# A helical minibinder against a Fulvivirga response regulator

The binder covered a hydrophobic stretch of helix on a Fulvivirga response regulator, together with neighboring loops, one of them acidic. All structures and binding effects here were computed, and no binder was made or tested.

Target: MASKILVYDDDSDILEICKYILESRGYEVFTRQTCGQVLDDLKEVRPDAVIMDNWIPTIGGVRATQLIKQDEEFFKTPVLLFTASKNAQALAIEGGADDYMEKPFSLKAMEEAVKRLLSASN

Starting binder: DERARLRRLVRLAIRRFRSSRGASPKRRLQSLEVVAMIAELVEEYADDPDADPQTRRLFRRLLRLLERALR

Predicted complex (target, then binder):
């Protein structure tokens, strides 16, 4: 019954730390280093929320988010966009992301954002 | 063991910081993110009032080591 979180980042150490923290909070966590297969990933995992790094190969987080939000099956899946760009809000709007966070981010802020995403989808 | 895991993470943070010199702008930002995340995690454990005193002292020492390495 644990909520499923799918995390995209091309840095395996960042993924390991995110997975460690989110799992310690009771989530079931899945990680990917590329996003070109995002819809296949969603079909496989069926996540309750997606954390998407904007700067991730091969198509980028904005485009991957657009694919999720245009899909008939998965358009309601909440997406949190992480970006080092100072225009994070504009990128989130362009992709249709449900929320955004600027890097570097605190682990506490990430946990709170995930809780908000999951609560809003109820 | 939680102590061993946190020691490994601190060593990872130091390695990422040192190797970021001369790295691409993207790789440098990722390394700073790793360092920041690990520092936050170690700080949380160092301030945990429910942890035994030896564990708290270890985490404070690791945090100071990380801060010194980042100078």
């Amino acid at each position: 019954m644990a909520s499923k979180i799918l995390v995209y980042d091309d840095d395996s150490d960042i993924l390991e730390i995110c997975k460690y923290i989110l799992e310690s909070r009771g989530y079931e966590v899945f990680t990917r280093q590329t996003c070109g297969q995002v819809l296949d990933d969603l079909k496989e995992v069926r996540p309750d929320a997606v954390i998407m790094d904007n700067w991730i190969p091969t198509i980028g987080g904005v485009r991957a988010t657009q694919l999720i939000k245009q899909d008939e099956e998965f358009f309601k899946t909440p997406v949190l966009l992480f970006t080092a760009s100072k225009n994070a809000q504009a990128l989130a709007i362009e992709g249709g992301a449900d929320d955004y966070m600027e890097k570097p981010f605190s682990l506490k802020a990430m946990e709170e954002a995930v809780k908000r995403l999951l609560s809003a989808s109820n | 063991d939680e102590r061993a895991r946190l020691r490994r993470l601190v060593r990872l943070a130091i390695r990422r910081f040192r190797s970021s010199r001369g790295a691409s702008p993207k790789r440098r930002l990722q390394s700073l993110e790793v360092v920041a995340m690990i520092a936050e995690l170690v700080e949380e454990y160092a301030d945990d009032p429910d942890a035994d005193p030896q564990t708290r002292r270890l985490f404070r020492r690791l945090l100071r080591l990380l801060e010194r390495a980042l100078r």

Each mutant was built on the incumbent, the best design so far, and compared with it. Changes always refer to binder residues.

## 1. R5F/L12H/R16D

On the binder's first helix, R5 lay against target Y20, L12 touched target D13, and R16 formed salt bridges with target D11 and D13. In the prediction, the changes seemed to hurt badly. No reliable pose emerged. Placing an aspartate opposite acidic residues was a plausible cause, though it was not tested alone.

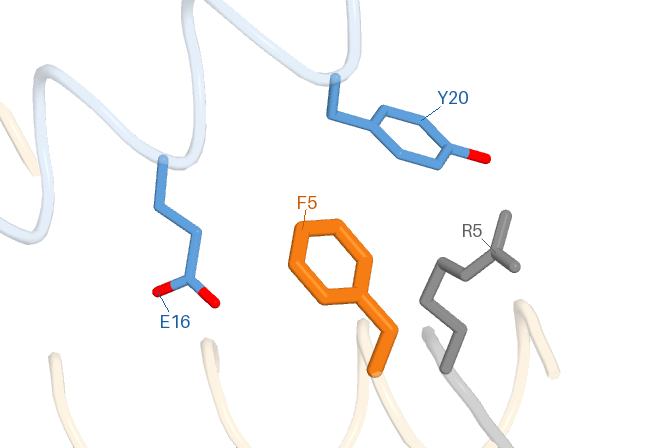
R5F beside target E16 and Y20, with the old side chain gray, the new one orange and target residues blue. Throughout, dashed lines are the polar contacts of just the one model drawn; the description keeps to bonds found in a majority of the models.

## 2. E2R/Q30V

E2 hydrogen-bonded to target Y20, while Q30, on the second helix, bonded to target D10 and touched D11 and I14. Against the incumbent, E2R/Q30V conferred diminished predicted binding. R2 still bonded to Y20 but approached the like-charged target R25. Valine could not replace the glutamine's hydrogen bond, and binder K26 and R27 lost their salt bridges, suggesting a weakened grip on the acidic loop.

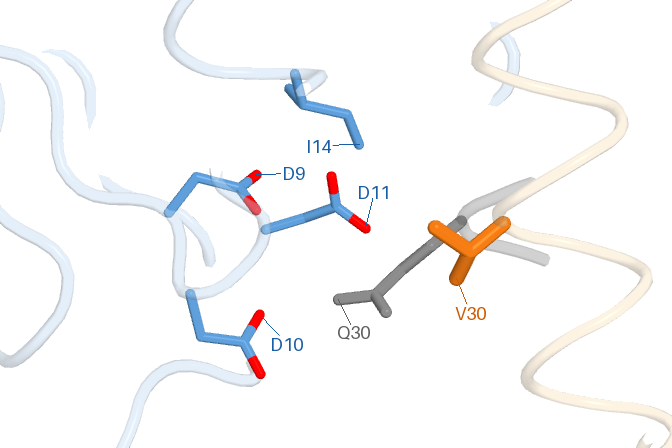
Q30V beside target D9, D10, D11 and I14.

## 3. E33Y/M37Y

E33 touched target I14, K103, P104 and F105, bonding to the F105 backbone; M37 rested on target I14, I17, F105 and L107. E33Y/M37Y left the modelled hold looser. Neither tyrosine reached I14, and the backbone bond disappeared. The rings may have been too bulky for this stretch.

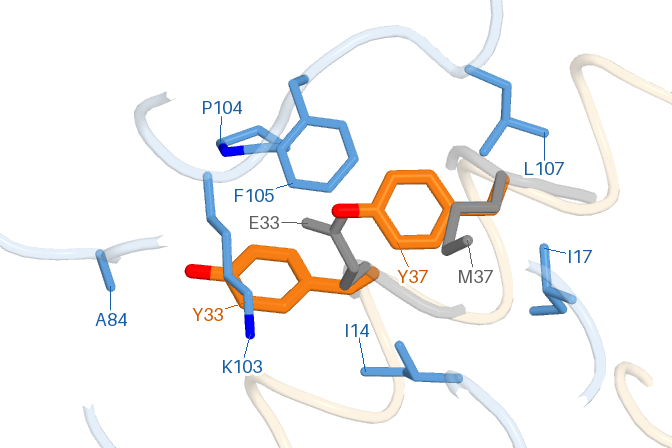
E33Y and M37Y near target I14, I17, K103, P104, F105 and L107.

## 4. R5W/M37T/L41I

R5 and L41 both leaned on target Y20, and M37 occupied the hydrophobic patch beside it. These changes were predicted to help, and the mutant became the incumbent. W5 lay on Y20, T37 touched target F105, and I41 only grazed the patch. The pose shifted, bringing binder L9, E33 and A36 against target I17, A84 and P104, respectively. Smaller side chains may have let the second helix reseat, but no single change could be credited.

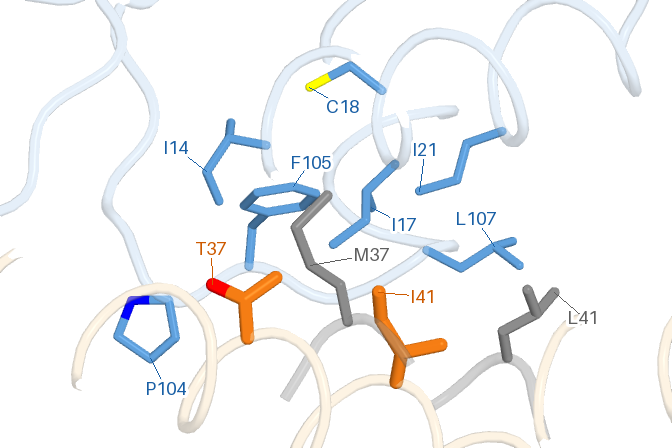
M37T and L41I near target I14, I17, I21, F105 and L107.

## 5. D1E/E44N

D1 only brushed target Y20. E44 now touched target L107 and hydrogen-bonded to the backbone of L107 and K108. D1E/E44N conferred sharply diminished computed binding. Neither new residue kept a steady contact. Glutamate suits the exposed backbone amides at the start of a helix, and the shorter, neutral asparagine probably could not substitute.

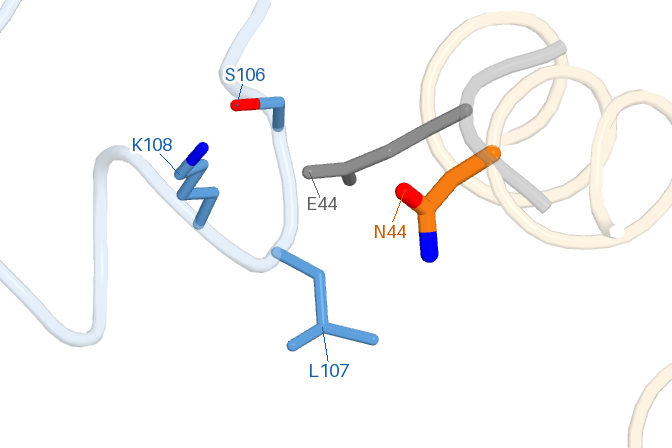
E44N beside target S106, L107 and K108.

## 6. D1E/R16L

D1 sat at the interface's fringe, while R16 paired with target D11 and D13. D1E/R16L left the predicted hold much looser. The binder found no dependable pose. Leucine cannot form salt bridges, which likely mattered more than lengthening the terminal acid.

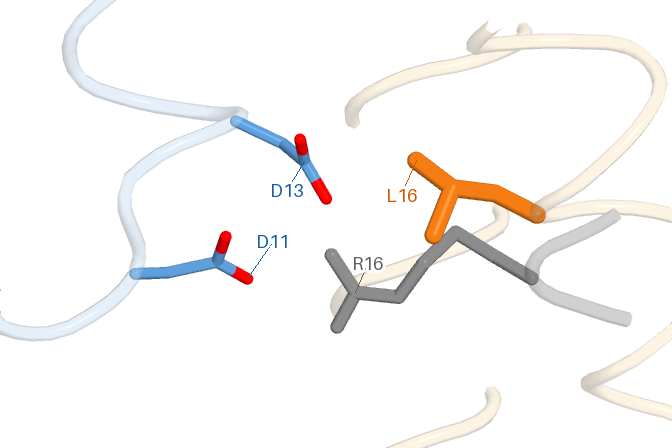
R16L beside target D11 and D13.

## 7. I38L/E44R

I38 contacted target I17, and E44 bonded to the target backbone at L107 and K108. The pair seemed to hurt modelled binding severely. L38 retained I17, but R44 lost the backbone bonds and came near target R25. Charge reversal was the likelier culprit, since arginine cannot accept those bonds.

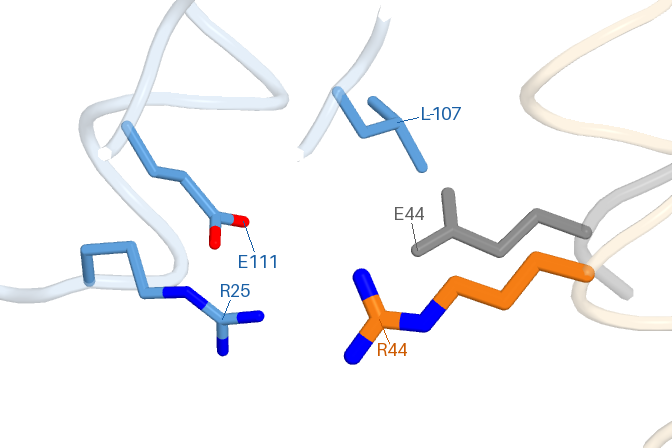
E44R near target R25, L107 and E111, with the old binder overlaid on the new pose.

## 8. R16N/E44D

R16 held target D11 and D13, and E44 held the L107 and K108 backbone. Relative to the incumbent, R16N/E44D conferred far weaker predicted binding. N16 bonded only to D13 and D44 only to L107. A new salt bridge from binder R15 to D13 evidently did not compensate, suggesting that reach mattered at one or both positions.

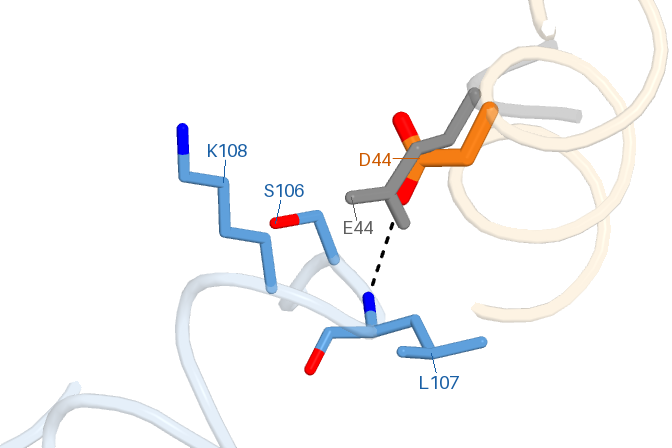
E44D beside target S106, L107 and K108.

## 9. Q30H/I41F

Q30 bonded to target D10, and I41 lightly touched target I17, I21, F105 and L107. Q30H/I41F loosened the computed hold considerably. H30 switched to target D11, while F41 pressed against the whole patch and target S106. The contacts did not explain the loss, although crowding by the ring was possible.

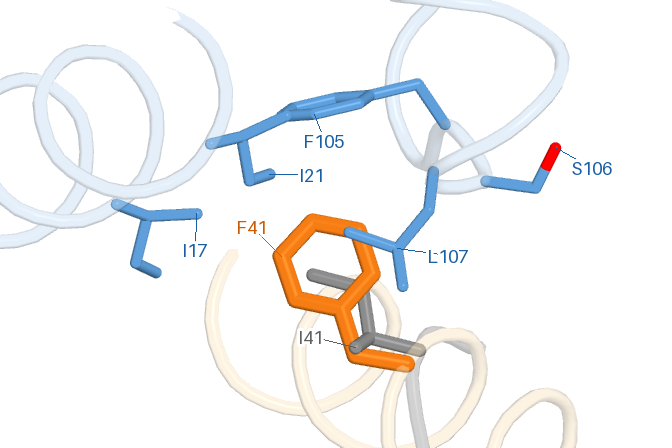
I41F among target I17, I21, F105, S106 and L107.

## 10. W5F/R16Y

W5 covered target Y20, and R16 bridged target D11 and D13. The changes appeared to do serious harm in the prediction. In a different pose, F5 touched target Y20 and S24, while Y16 bonded to D11 and lay on D13, I14 and I17. That added contact apparently could not replace the positive charge.

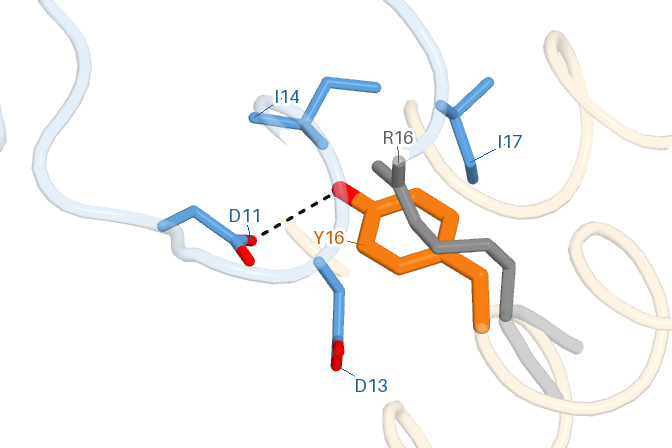
R16Y near target D11, D13, I14 and I17, with the old binder overlaid on the new pose.

## 11. L9M/Y45L

L9 rested on target I17, and Y45 on target L107. L9M/Y45L conferred improved predicted binding and became the incumbent. Both new residues kept those partners, while binder W5, V34 and T37 gained target I17, D13 and P104, respectively. Flexible methionine and smaller leucine may together have allowed a closer fit.

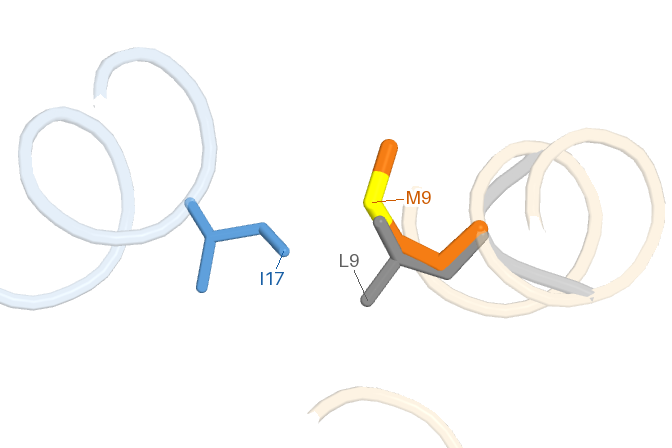
L9M beside target I17.

## 12. Q30K/R61E

Q30 bonded to target D10; R61, on the third helix, had no lasting target contact. Q30K/R61E left the modelled hold about as it was, and was not retained. E61 stayed off the interface. K30 formed salt bridges with target D9, D10 and D53, but nearby target K103 may have offset that attraction.

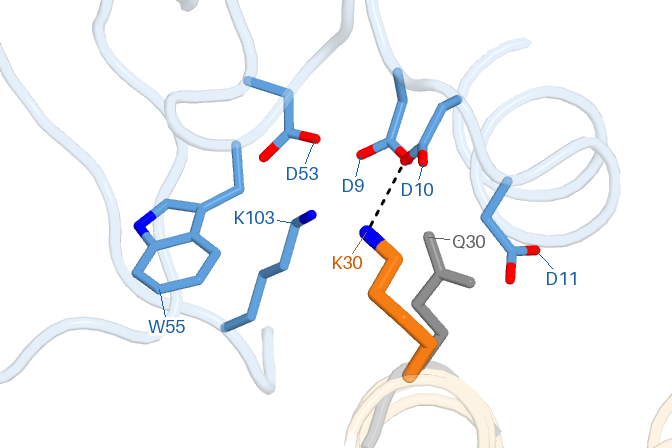
Q30K among target D9, D10, D11, D53, W55 and K103.

## 13. W5R/M9L/I38L

W5, M9 and I38 all touched target I17, with W5 also on Y20. The changes seemed to do little to predicted binding, so the incumbent stayed. R5 kept Y20 and paired with target E23, L9 moved to Y20, and L38 retained I17. These positions apparently allowed alternatives, which pointed further toward E44R as the problem in mutant 7.

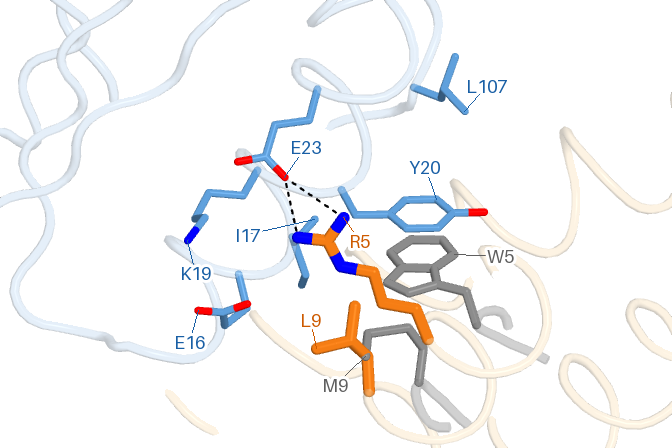
W5R and M9L near target E16, I17, Y20 and E23.

## 14. E2V/Q30K

E2 now only skimmed target Y20, and Q30 bonded to target D10. E2V/Q30K conferred no clear change in computed binding and was set aside. V2 remained peripheral. K30 again sat among the target's aspartates and near K103, consistent with attraction and repulsion roughly balancing.

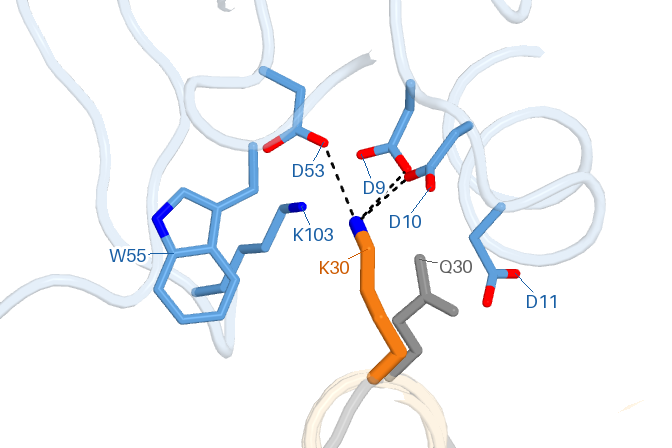
Q30K beside target D9, D10, D53 and K103.

## 15. E2V/A36Q

E2 was marginal at target Y20, while A36 touched target P104. E2V/A36Q left the predicted hold essentially unchanged, and the incumbent remained. V2 stayed marginal and Q36 kept P104, though binder T37 lost it. The longer side chain seemed to find room without adding anything useful.

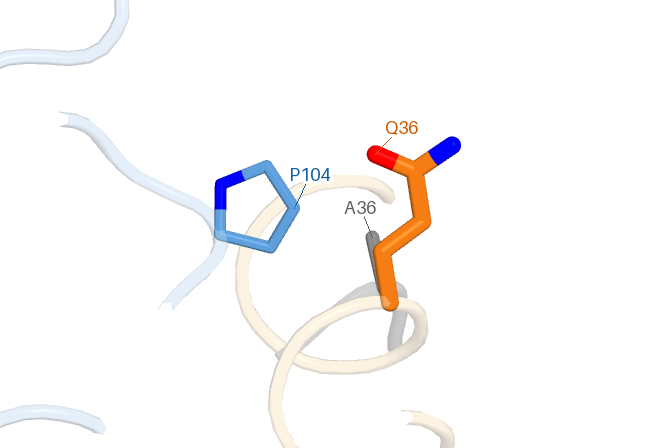
A36Q beside target P104.

## 16. E2R/T37S

E2 grazed target Y20, and T37 sat on target P104 and F105. The pair seemed to hurt modelled binding. R2 made little contact. S37 kept both partners and added a bond to the F105 backbone, but binder V34 and E44 lost target D13 and S106, respectively. Removing threonine's methyl may have loosened the fit, although E2R also appeared in the weaker mutant 2.

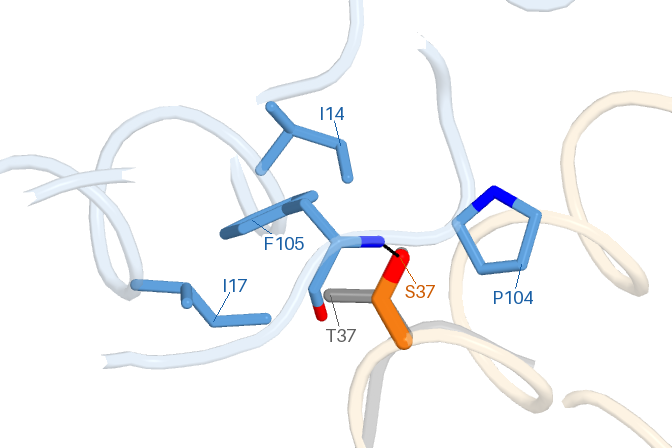
T37S near target I14, I17, P104 and F105.

## 17. L12I/R16D/E44D

L12 touched target D13, R16 paired with D11 and D13, and E44 bonded to the L107 and K108 backbone. Compared with the incumbent, the trio conferred greatly diminished predicted binding. No credible pose remained, plausibly because charge reversal at 16 and shortening at 44 disturbed both ends of the interface.

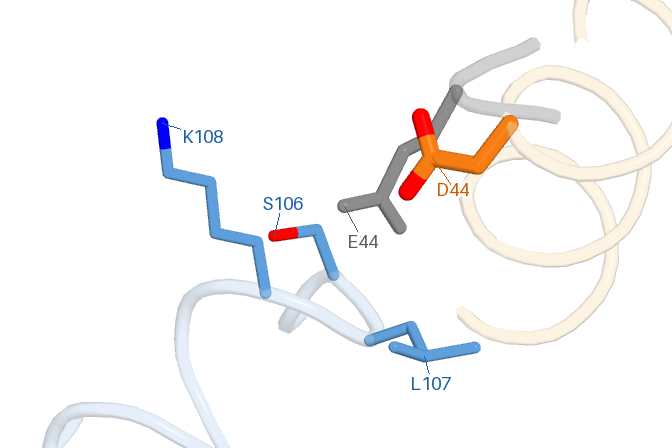
E44D near target S106, L107 and K108.

## What the predictions favored

The best design was mutant 11, carrying R5W/L9M/M37T/L41I/Y45L. It had a confidently modelled interface and was predicted to bind far better than the start.

Final binder: DERAWLRRMVRLAIRRFRSSRGASPKRRLQSLEVVATIAEIVEELADDPDADPQTRRLFRRLLRLLERALR

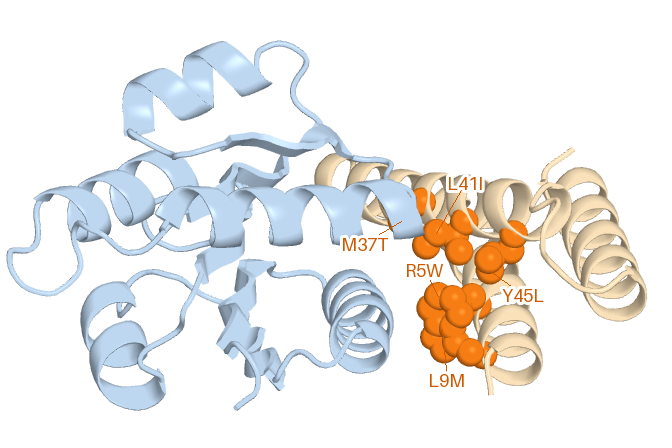
The final complex, with the target pale blue, the binder pale orange and side chains differing from the start as orange spheres.

The predictions favored two charged anchors on the binder: R16 opposite target D11 and D13, and E44 against the backbone of target L107 and K108. Every mutant replacing either fared far worse, though always alongside other changes. Binder K26 and Q30 held target D10, with lysine also tolerated at 30.

Between the anchors, the models favored modest, largely nonpolar side chains: binder V34 on target I14, T37 on P104 and F105, I38 on I17, and I41 and L45 on L107. Binder W5 and M9 covered target Y20 and I17, but had workable alternatives. The choices to avoid, all inferred from combined changes, were an acid at 16, a shorter or positive residue at 44, aromatic rings at 33, 37 and 41, and possibly arginine at 2, valine or histidine at 30, and serine at 37.